# Design review of a minibinder against a bacterial DUF4440 domain-containing protein

The site on this bacterial DUF4440 domain-containing protein posed a problem of mixed chemistry. Its helix carried leucine and alanine among charged residues, while the neighboring strands and loop offered histidine, glutamine and basic side chains. A binder had to cover this surface without stranding polar groups away from water.

Target sequence: MKLQTTLTTVLALATGAAEARDPAQDERELLKVEAALCRAFETGDVATLRKSLDARFTLTDSKGTVTDLEQNLAEVAKKDPVYEVFRNHHQKIRLYGDAAVVTGITTLKGHSGKTQFEGDFQFTDTWVYRDGQWKLAASHATRLSK

Starting 64-residue binder: MSDRERKRRELKELTKQQQRPTDVWDSPEFSRRFGDMPPDDVIEVLIEVAEEREERREERGEEQ

All structures were modeled, so every binding effect here is a prediction rather than a measurement. Each trial mutated the incumbent, the best binder up to that point, and was compared with it.

Trial 1. With tyrosine in place of Trp25, glycine in place of Asp36 and glutamate in place of Ile43, predicted binding fell. Tyr25 kept tryptophan's packing against target His89 and His90 and its hydrogen bond to target Gln91, while position 36 had no lasting contact. Glu43 also bonded to target Gln91 but lay near target Glu34, a possible source of repulsion.

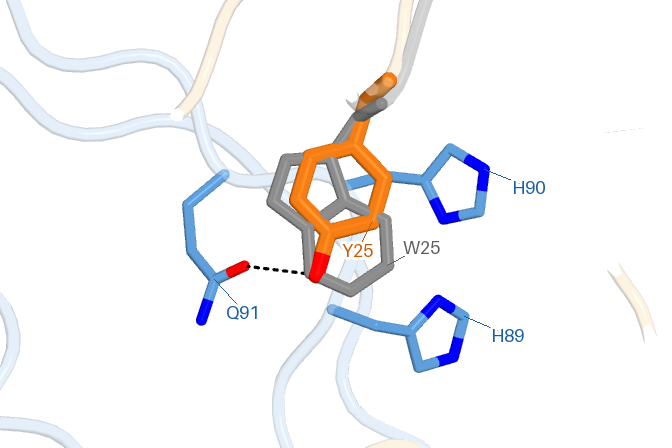
Tyrosine (orange) in place of Trp25 (gray), with target His89, His90 and Gln91 (blue). Each close-up shows one of several predicted models, with close polar atoms joined by dashes; the text goes by what most predictions agree on, which may be fewer bonds.

Trial 2. Tyrosine in place of Trp25, arginine in place of Ile43 and glutamate in place of Arg56 were predicted to benefit binding, and all were carried forward. Tyr25 hydrogen-bonded to the backbone of target His90 instead of target Gln91. Where isoleucine had only grazed the surface, Arg43 rested on target Ala35, and binder Glu51 gained a salt bridge to target Lys32. Position 56 stayed out of contact. No single mutation could be credited from this trial.

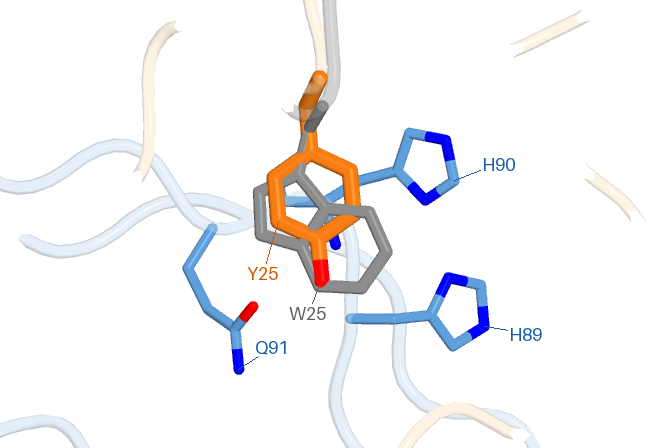
Tyrosine in place of Trp25, with target His89, His90 and Gln91.

Trial 3. When tryptophan in place of Tyr25 was modeled, the complex was strongly destabilized. The larger ring still lay against target His89 and His90 but lost the backbone hydrogen bond. This lone mutation suggested that tyrosine's hydroxyl reached a partner that the indole could not.

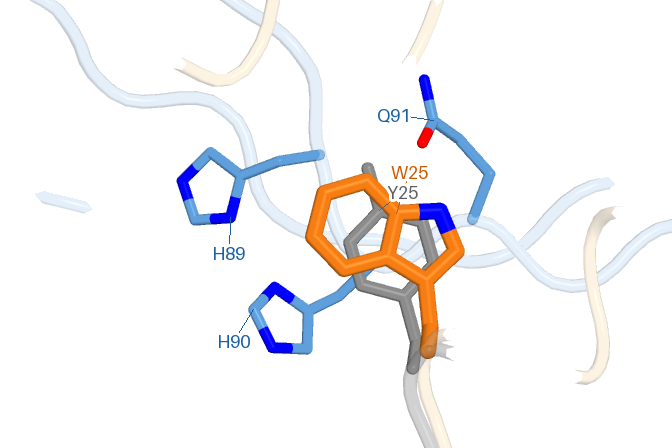
Tryptophan in place of Tyr25, with target His89, His90 and Gln91.

Trial 4. With tyrosine in place of Phe30, glutamate in place of Arg43 and glutamine in place of Glu44, predicted binding hardly moved, and the incumbent stayed. Glu43 kept the contact with target Ala35, and both it and binder Tyr25 gained hydrogen bonds to target Gln91, perhaps offsetting its closeness to target Glu34. Position 30 still just brushed target His90, and position 44 remained unengaged.

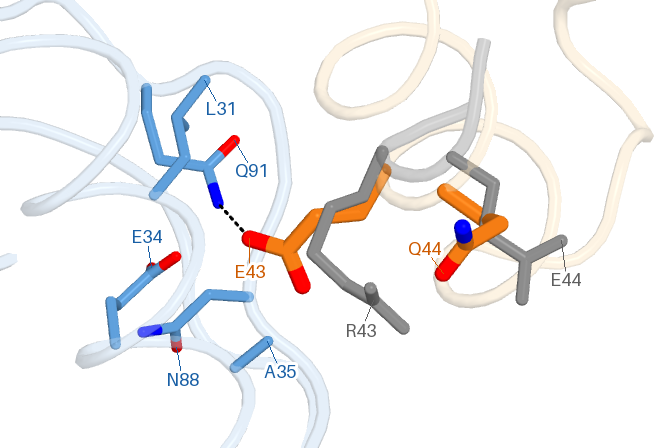
Glutamate in place of Arg43 and glutamine in place of Glu44, with target Glu34, Ala35 and Gln91.

Trial 5. Isoleucine in place of Asp40, glycine in place of Ala50 and arginine in place of Glu54 were predicted to be highly detrimental. The binder could not be placed reliably, so only the old contacts offered clues. Asp40 and Glu54 had formed salt bridges with target Arg87 and Arg28, respectively, and Ala50 had leaned on the latter. Removing both acids probably spoiled the charge match, and glycine may have loosened the helix.

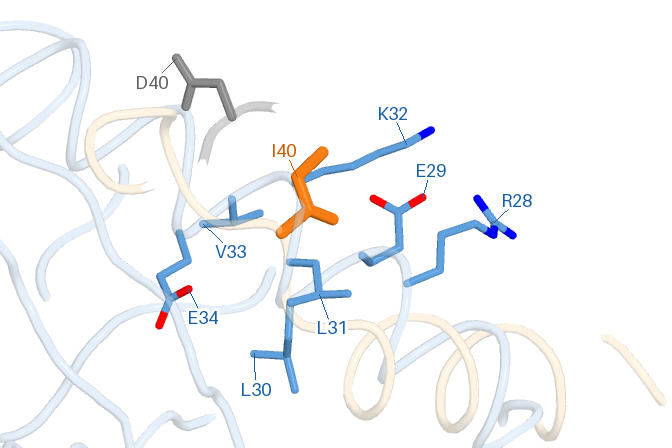
Isoleucine in place of Asp40, laid onto the earlier pose, with target Arg28 through Glu34.

Trial 6. Modeling tyrosine in place of both Thr22 and Asp26, with tryptophan in place of Glu54, greatly destabilized the complex and left its arrangement uncertain. Thr22 had touched target Leu31, while Asp26 and Glu54 had paired with target Lys32's neighbors across the site, Lys92 and Arg28 respectively. Bulky neutral rings could not supply those salt bridges and may also have crowded the interface.

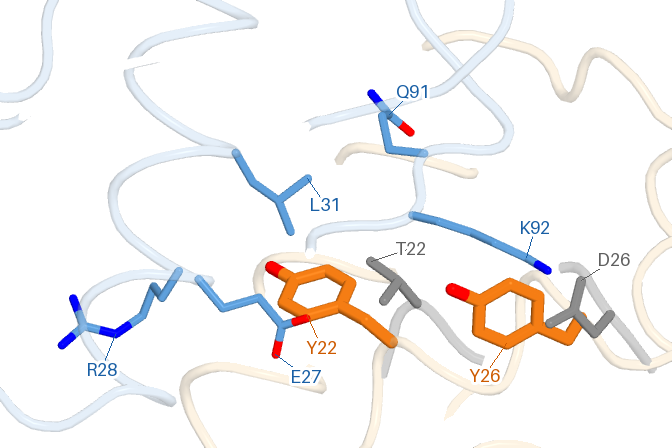
Tyrosine in place of Thr22 and Asp26, laid onto the earlier pose, with target Leu31, Gln91 and Lys92.

Trial 7. With phenylalanine in place of Gln18, tyrosine in place of Phe30 and leucine in place of Ala50, predicted binding rose, and this design became the incumbent. Alanine had reached only target Arg28, whereas leucine also covered target Ala24 and Glu27. Phe18 had no lasting contact, Tyr30 remained marginal, and binder Thr22 lost its packing against target Leu31. Leucine's wider nonpolar coverage was a plausible cause, though it was not tested alone.

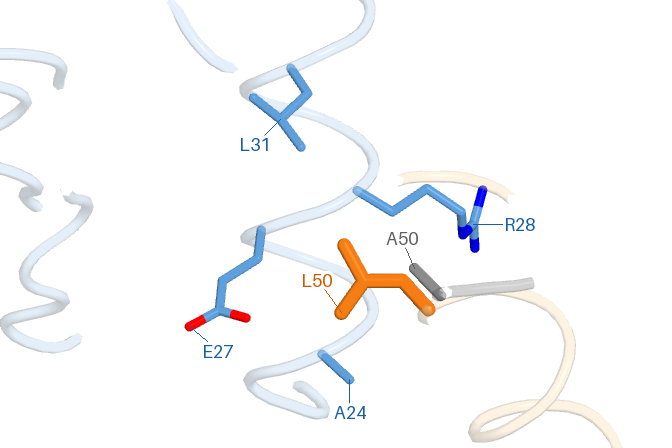
Leucine in place of Ala50, with target Ala24, Glu27, Arg28 and Leu31.

Trial 8. Glutamate in place of Asp26 was predicted to be neutral for binding and was not adopted. The salt bridge to target Lys92 survived, and binder Thr22 regained contact with target Leu31. The flexible lysine apparently accommodated either length of acid.

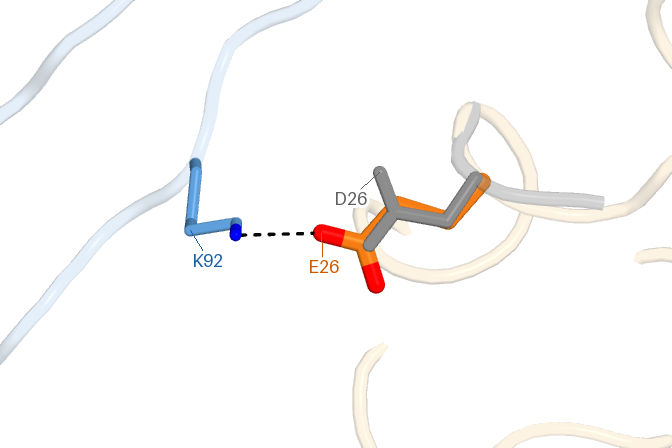
Glutamate in place of Asp26, with target Lys92.

Trial 9. When proline in place of Tyr30 was modeled, the complex was severely destabilized. Only a glancing contact with target His90 disappeared, too little to explain the result. Proline lacks a backbone amide hydrogen and probably disrupted the binder's third helix, where this residue sat.

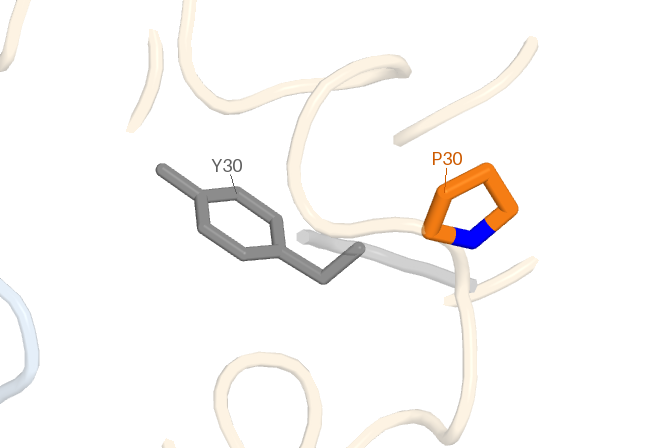
Proline in place of Tyr30, with the old binder laid onto the new pose.

Trial 10. With proline in place of Arg20, glutamine in place of Tyr25 and glutamate in place of Ile47, computed binding declined. Loop residue 20 lost a salt bridge to target Glu27 and a hydrogen bond to the backbone of target Ile93. Binder Gln25 still bonded to the target backbone but no longer covered target His89. Glu47 kept isoleucine's packing against target Arg28, Leu31 and Lys32 and paired with that lysine, while binder Glu51 lost its own bridge to it. Any of these changes could have contributed.

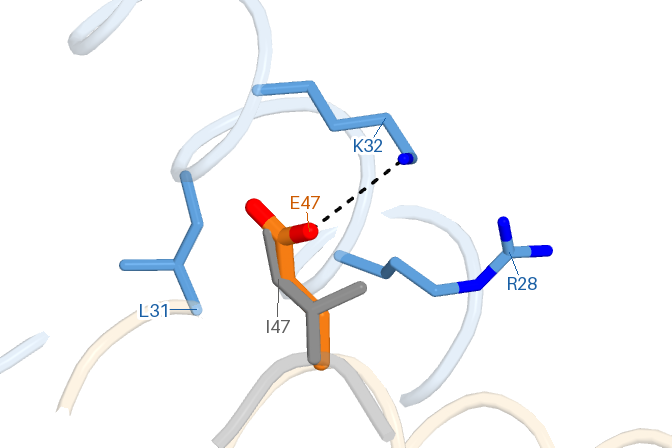
Glutamate in place of Ile47, with target Arg28, Leu31 and Lys32.

Trial 11. Tyrosine in place of Arg20, glutamine in place of Asp26 and asparagine in place of Asp40 were predicted to harm binding greatly. Salt bridges to target Glu27, Lys92 and Arg87, respectively, dwindled to faint contacts, and the bond to target Ile93 vanished. Amides resemble acids in shape, so the loss pointed to charge, although the three effects could not be separated.

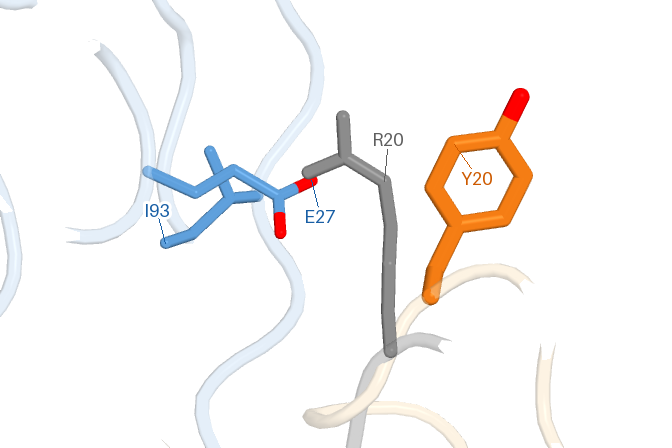
Tyrosine in place of Arg20, with target Glu27 and Ile93.

Trial 12. Modeling leucine in place of Arg20, glutamine in place of Asp40 and valine in place of Gln64 sharply destabilized the complex, and no dependable binding geometry emerged. Gln64 had only skimmed target Asp22 and Pro23, so removing the charged partners of target Glu27 and Arg87 was the likelier cause.

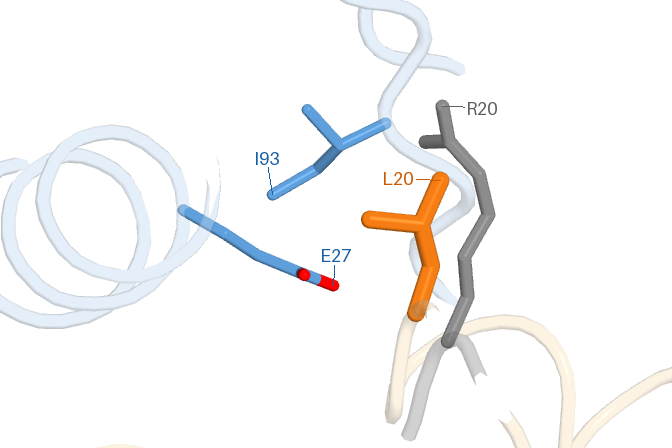
Leucine in place of Arg20, with target Glu27 and Ile93.

Trial 13. With glutamate in place of Gln64, predicted binding moved neither up nor down, and the incumbent stayed. The binder's last residue gave up its light touch on target Asp22 and Pro23, which apparently contributed little.

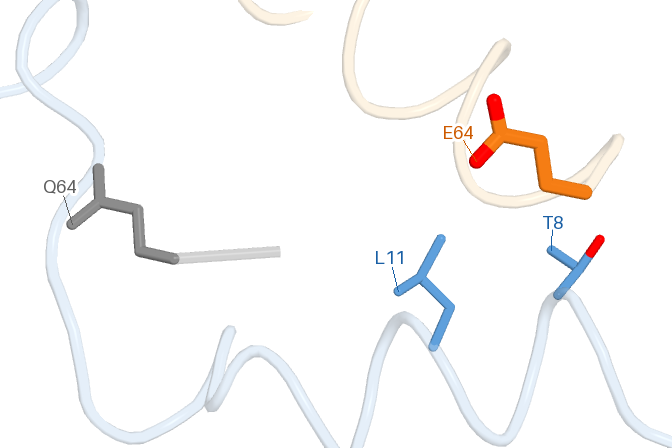
Glutamate in place of Gln64, with the old binder laid onto the new pose and target Thr8 and Leu11 shown.

Trial 14. Aspartate in place of Gln64 was predicted to be neutral and was not kept. It brought a negative charge near target Asp22, but a mobile, solvent-exposed chain end could presumably tolerate that.

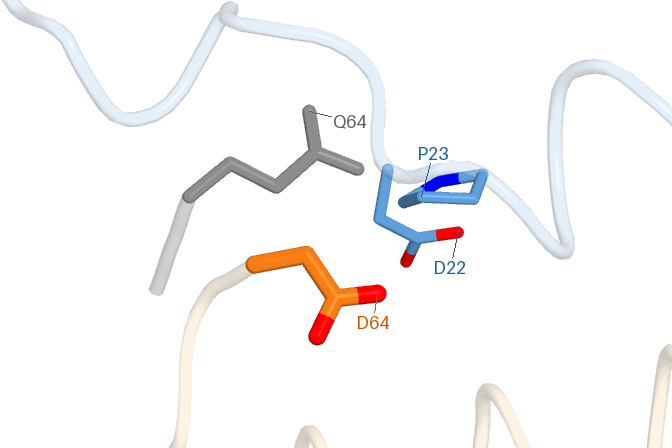
Aspartate in place of Gln64, with the old binder laid onto the new pose and target Asp22 and Pro23 shown.

Trial 15. When tryptophan in place of Tyr25, glutamate in place of Arg32 and threonine in place of Arg43 were modeled, the complex was destabilized. Trp25 bonded to target Gln91 rather than the backbone of target His90. The short Thr43 could not reproduce arginine's packing across target Leu31 and Ala35, and position 32 stayed off the interface. Either loss could have mattered, despite new contacts between binder Glu54 and target Gln25.

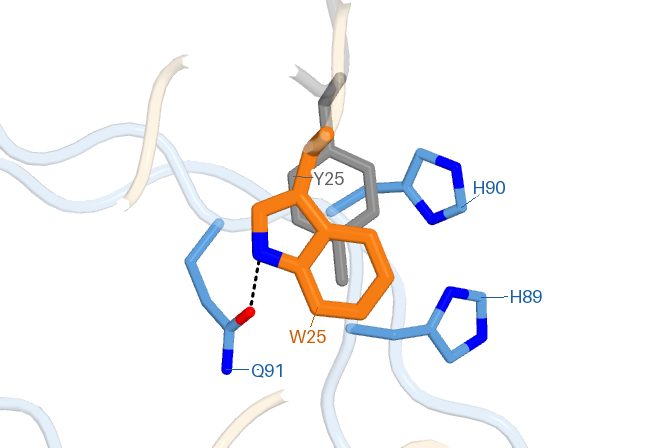
Tryptophan in place of Tyr25, with target His89, His90 and Gln91.

Trial 16. With isoleucine in place of Arg8, predicted binding improved, and the mutation was carried forward. Neither side chain, in the binder's first helix, held any contact with the target. Elsewhere, binder Leu46 settled against target Leu31, and binder Glu54 against target Ala24 and Gln25. A shift in the binder's helices was possible, but the contacts did not reveal how the effect arose.

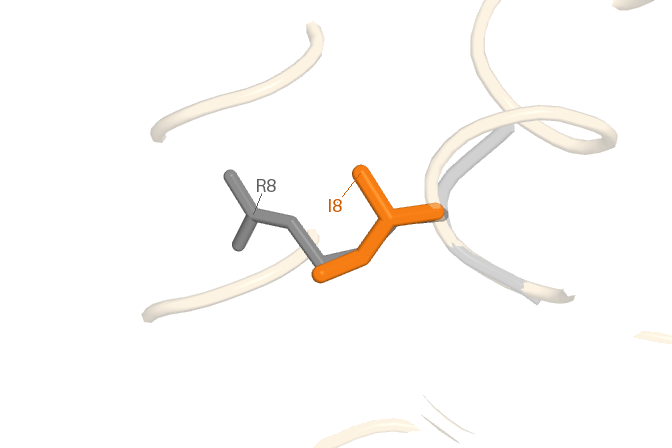
Isoleucine in place of Arg8, with no target residue near enough to show.

Trial 17. Tyrosine in place of each of Pro39, Arg43 and Glu54 was predicted to be detrimental. Tyr39 and Tyr43 kept the earlier packing and added hydrogen bonds, the former to target His89 and the latter to target Glu34 and Gln91. However, position 54 lost its salt bridge to target Arg28, binder Glu51 switched to that arginine from target Lys32, and binder Tyr25 lost its bond to target His90. The new bonds apparently did not repay these losses.

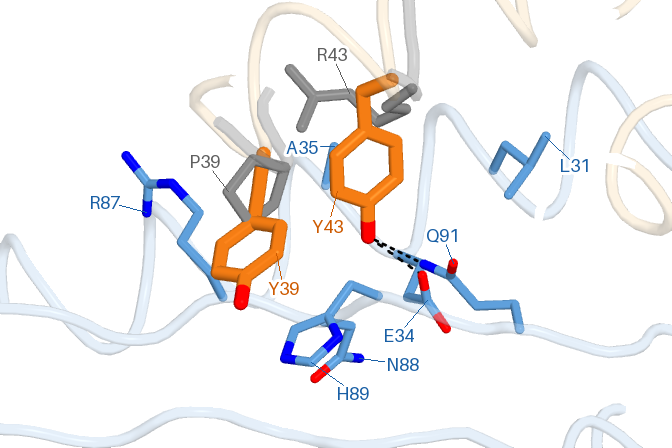
Tyrosine in place of Arg43 and Pro39, with target Leu31, Glu34, Ala35, Arg87, His89 and Gln91.

Trial 18. When tryptophan in place of Arg57 was modeled, the complex was essentially unaffected, and the incumbent stayed. Tryptophan lay against target Asp22 without arginine's salt bridge, suggesting that packing sufficed at this edge of the site.

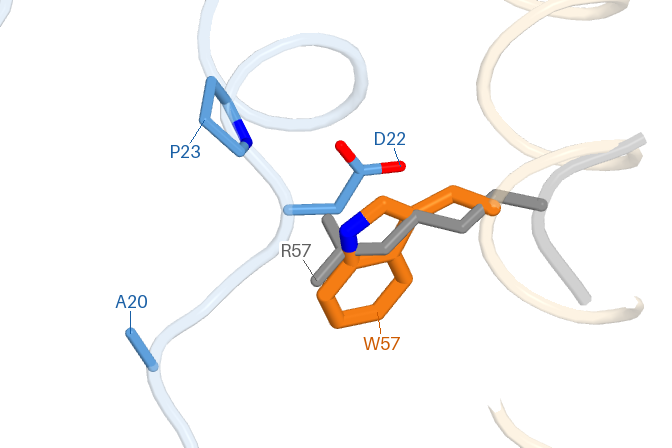
Tryptophan in place of Arg57, with target Ala20, Asp22 and Pro23.

Trial 19. With glutamate in place of Asp41, predicted binding dropped. Neither acid engaged the target, but binder Asp23 lost a salt bridge to target Lys92. The contacts left that indirect effect unexplained.

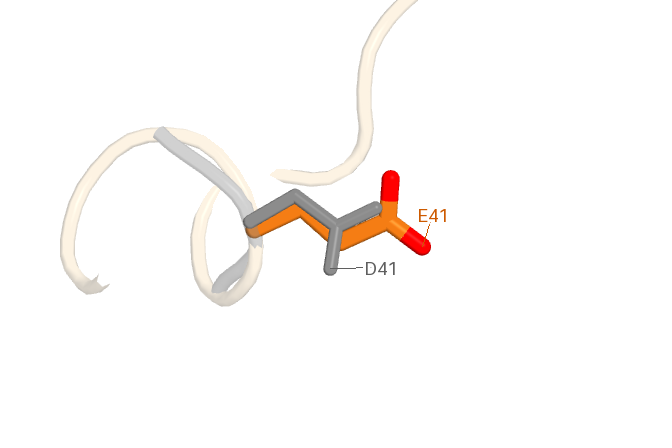
Glutamate in place of Asp41, with no target residue near enough to show.

The best design came from trial 16 and was predicted to bind far better than the start. It carried Ile8, Phe18, Tyr25, Tyr30, Arg43, Leu50 and Glu56.

Final sequence: MSDRERKIRELKELTKQFQRPTDVYDSPEYSRRFGDMPPDDVREVLIEVLEEREEEREERGEEQ

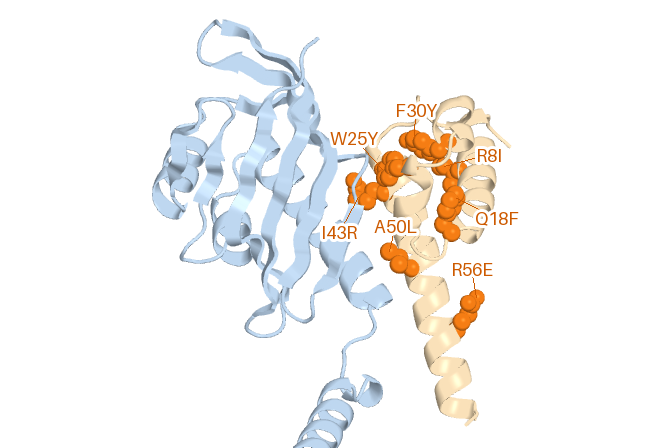
The final complex, with the target pale blue, the binder pale orange and side chains that differ from the start as orange spheres.

The predictions favored a binder that packed along the target helix and matched the surrounding charges. Binder Arg43, Leu46, Ile47 and Leu50 supplied long or nonpolar side chains over the stretch from target Ala24 to Ala35. Binder Pro39 rested on target Arg87 and His89, and position 25 did best with tyrosine, which combined histidine packing with a backbone hydrogen bond. Acids suited binder positions 23 and 26 opposite target Lys92, 40 opposite target Arg87, 51 opposite target Lys32, and 54 opposite target Arg28. Binder positions 57 and 64 tolerated the changes tried. The predictions disfavored tryptophan at binder position 25, proline at 30 and glutamate at 41, along with every combination that removed the binder's Arg20, Asp40 or Glu54.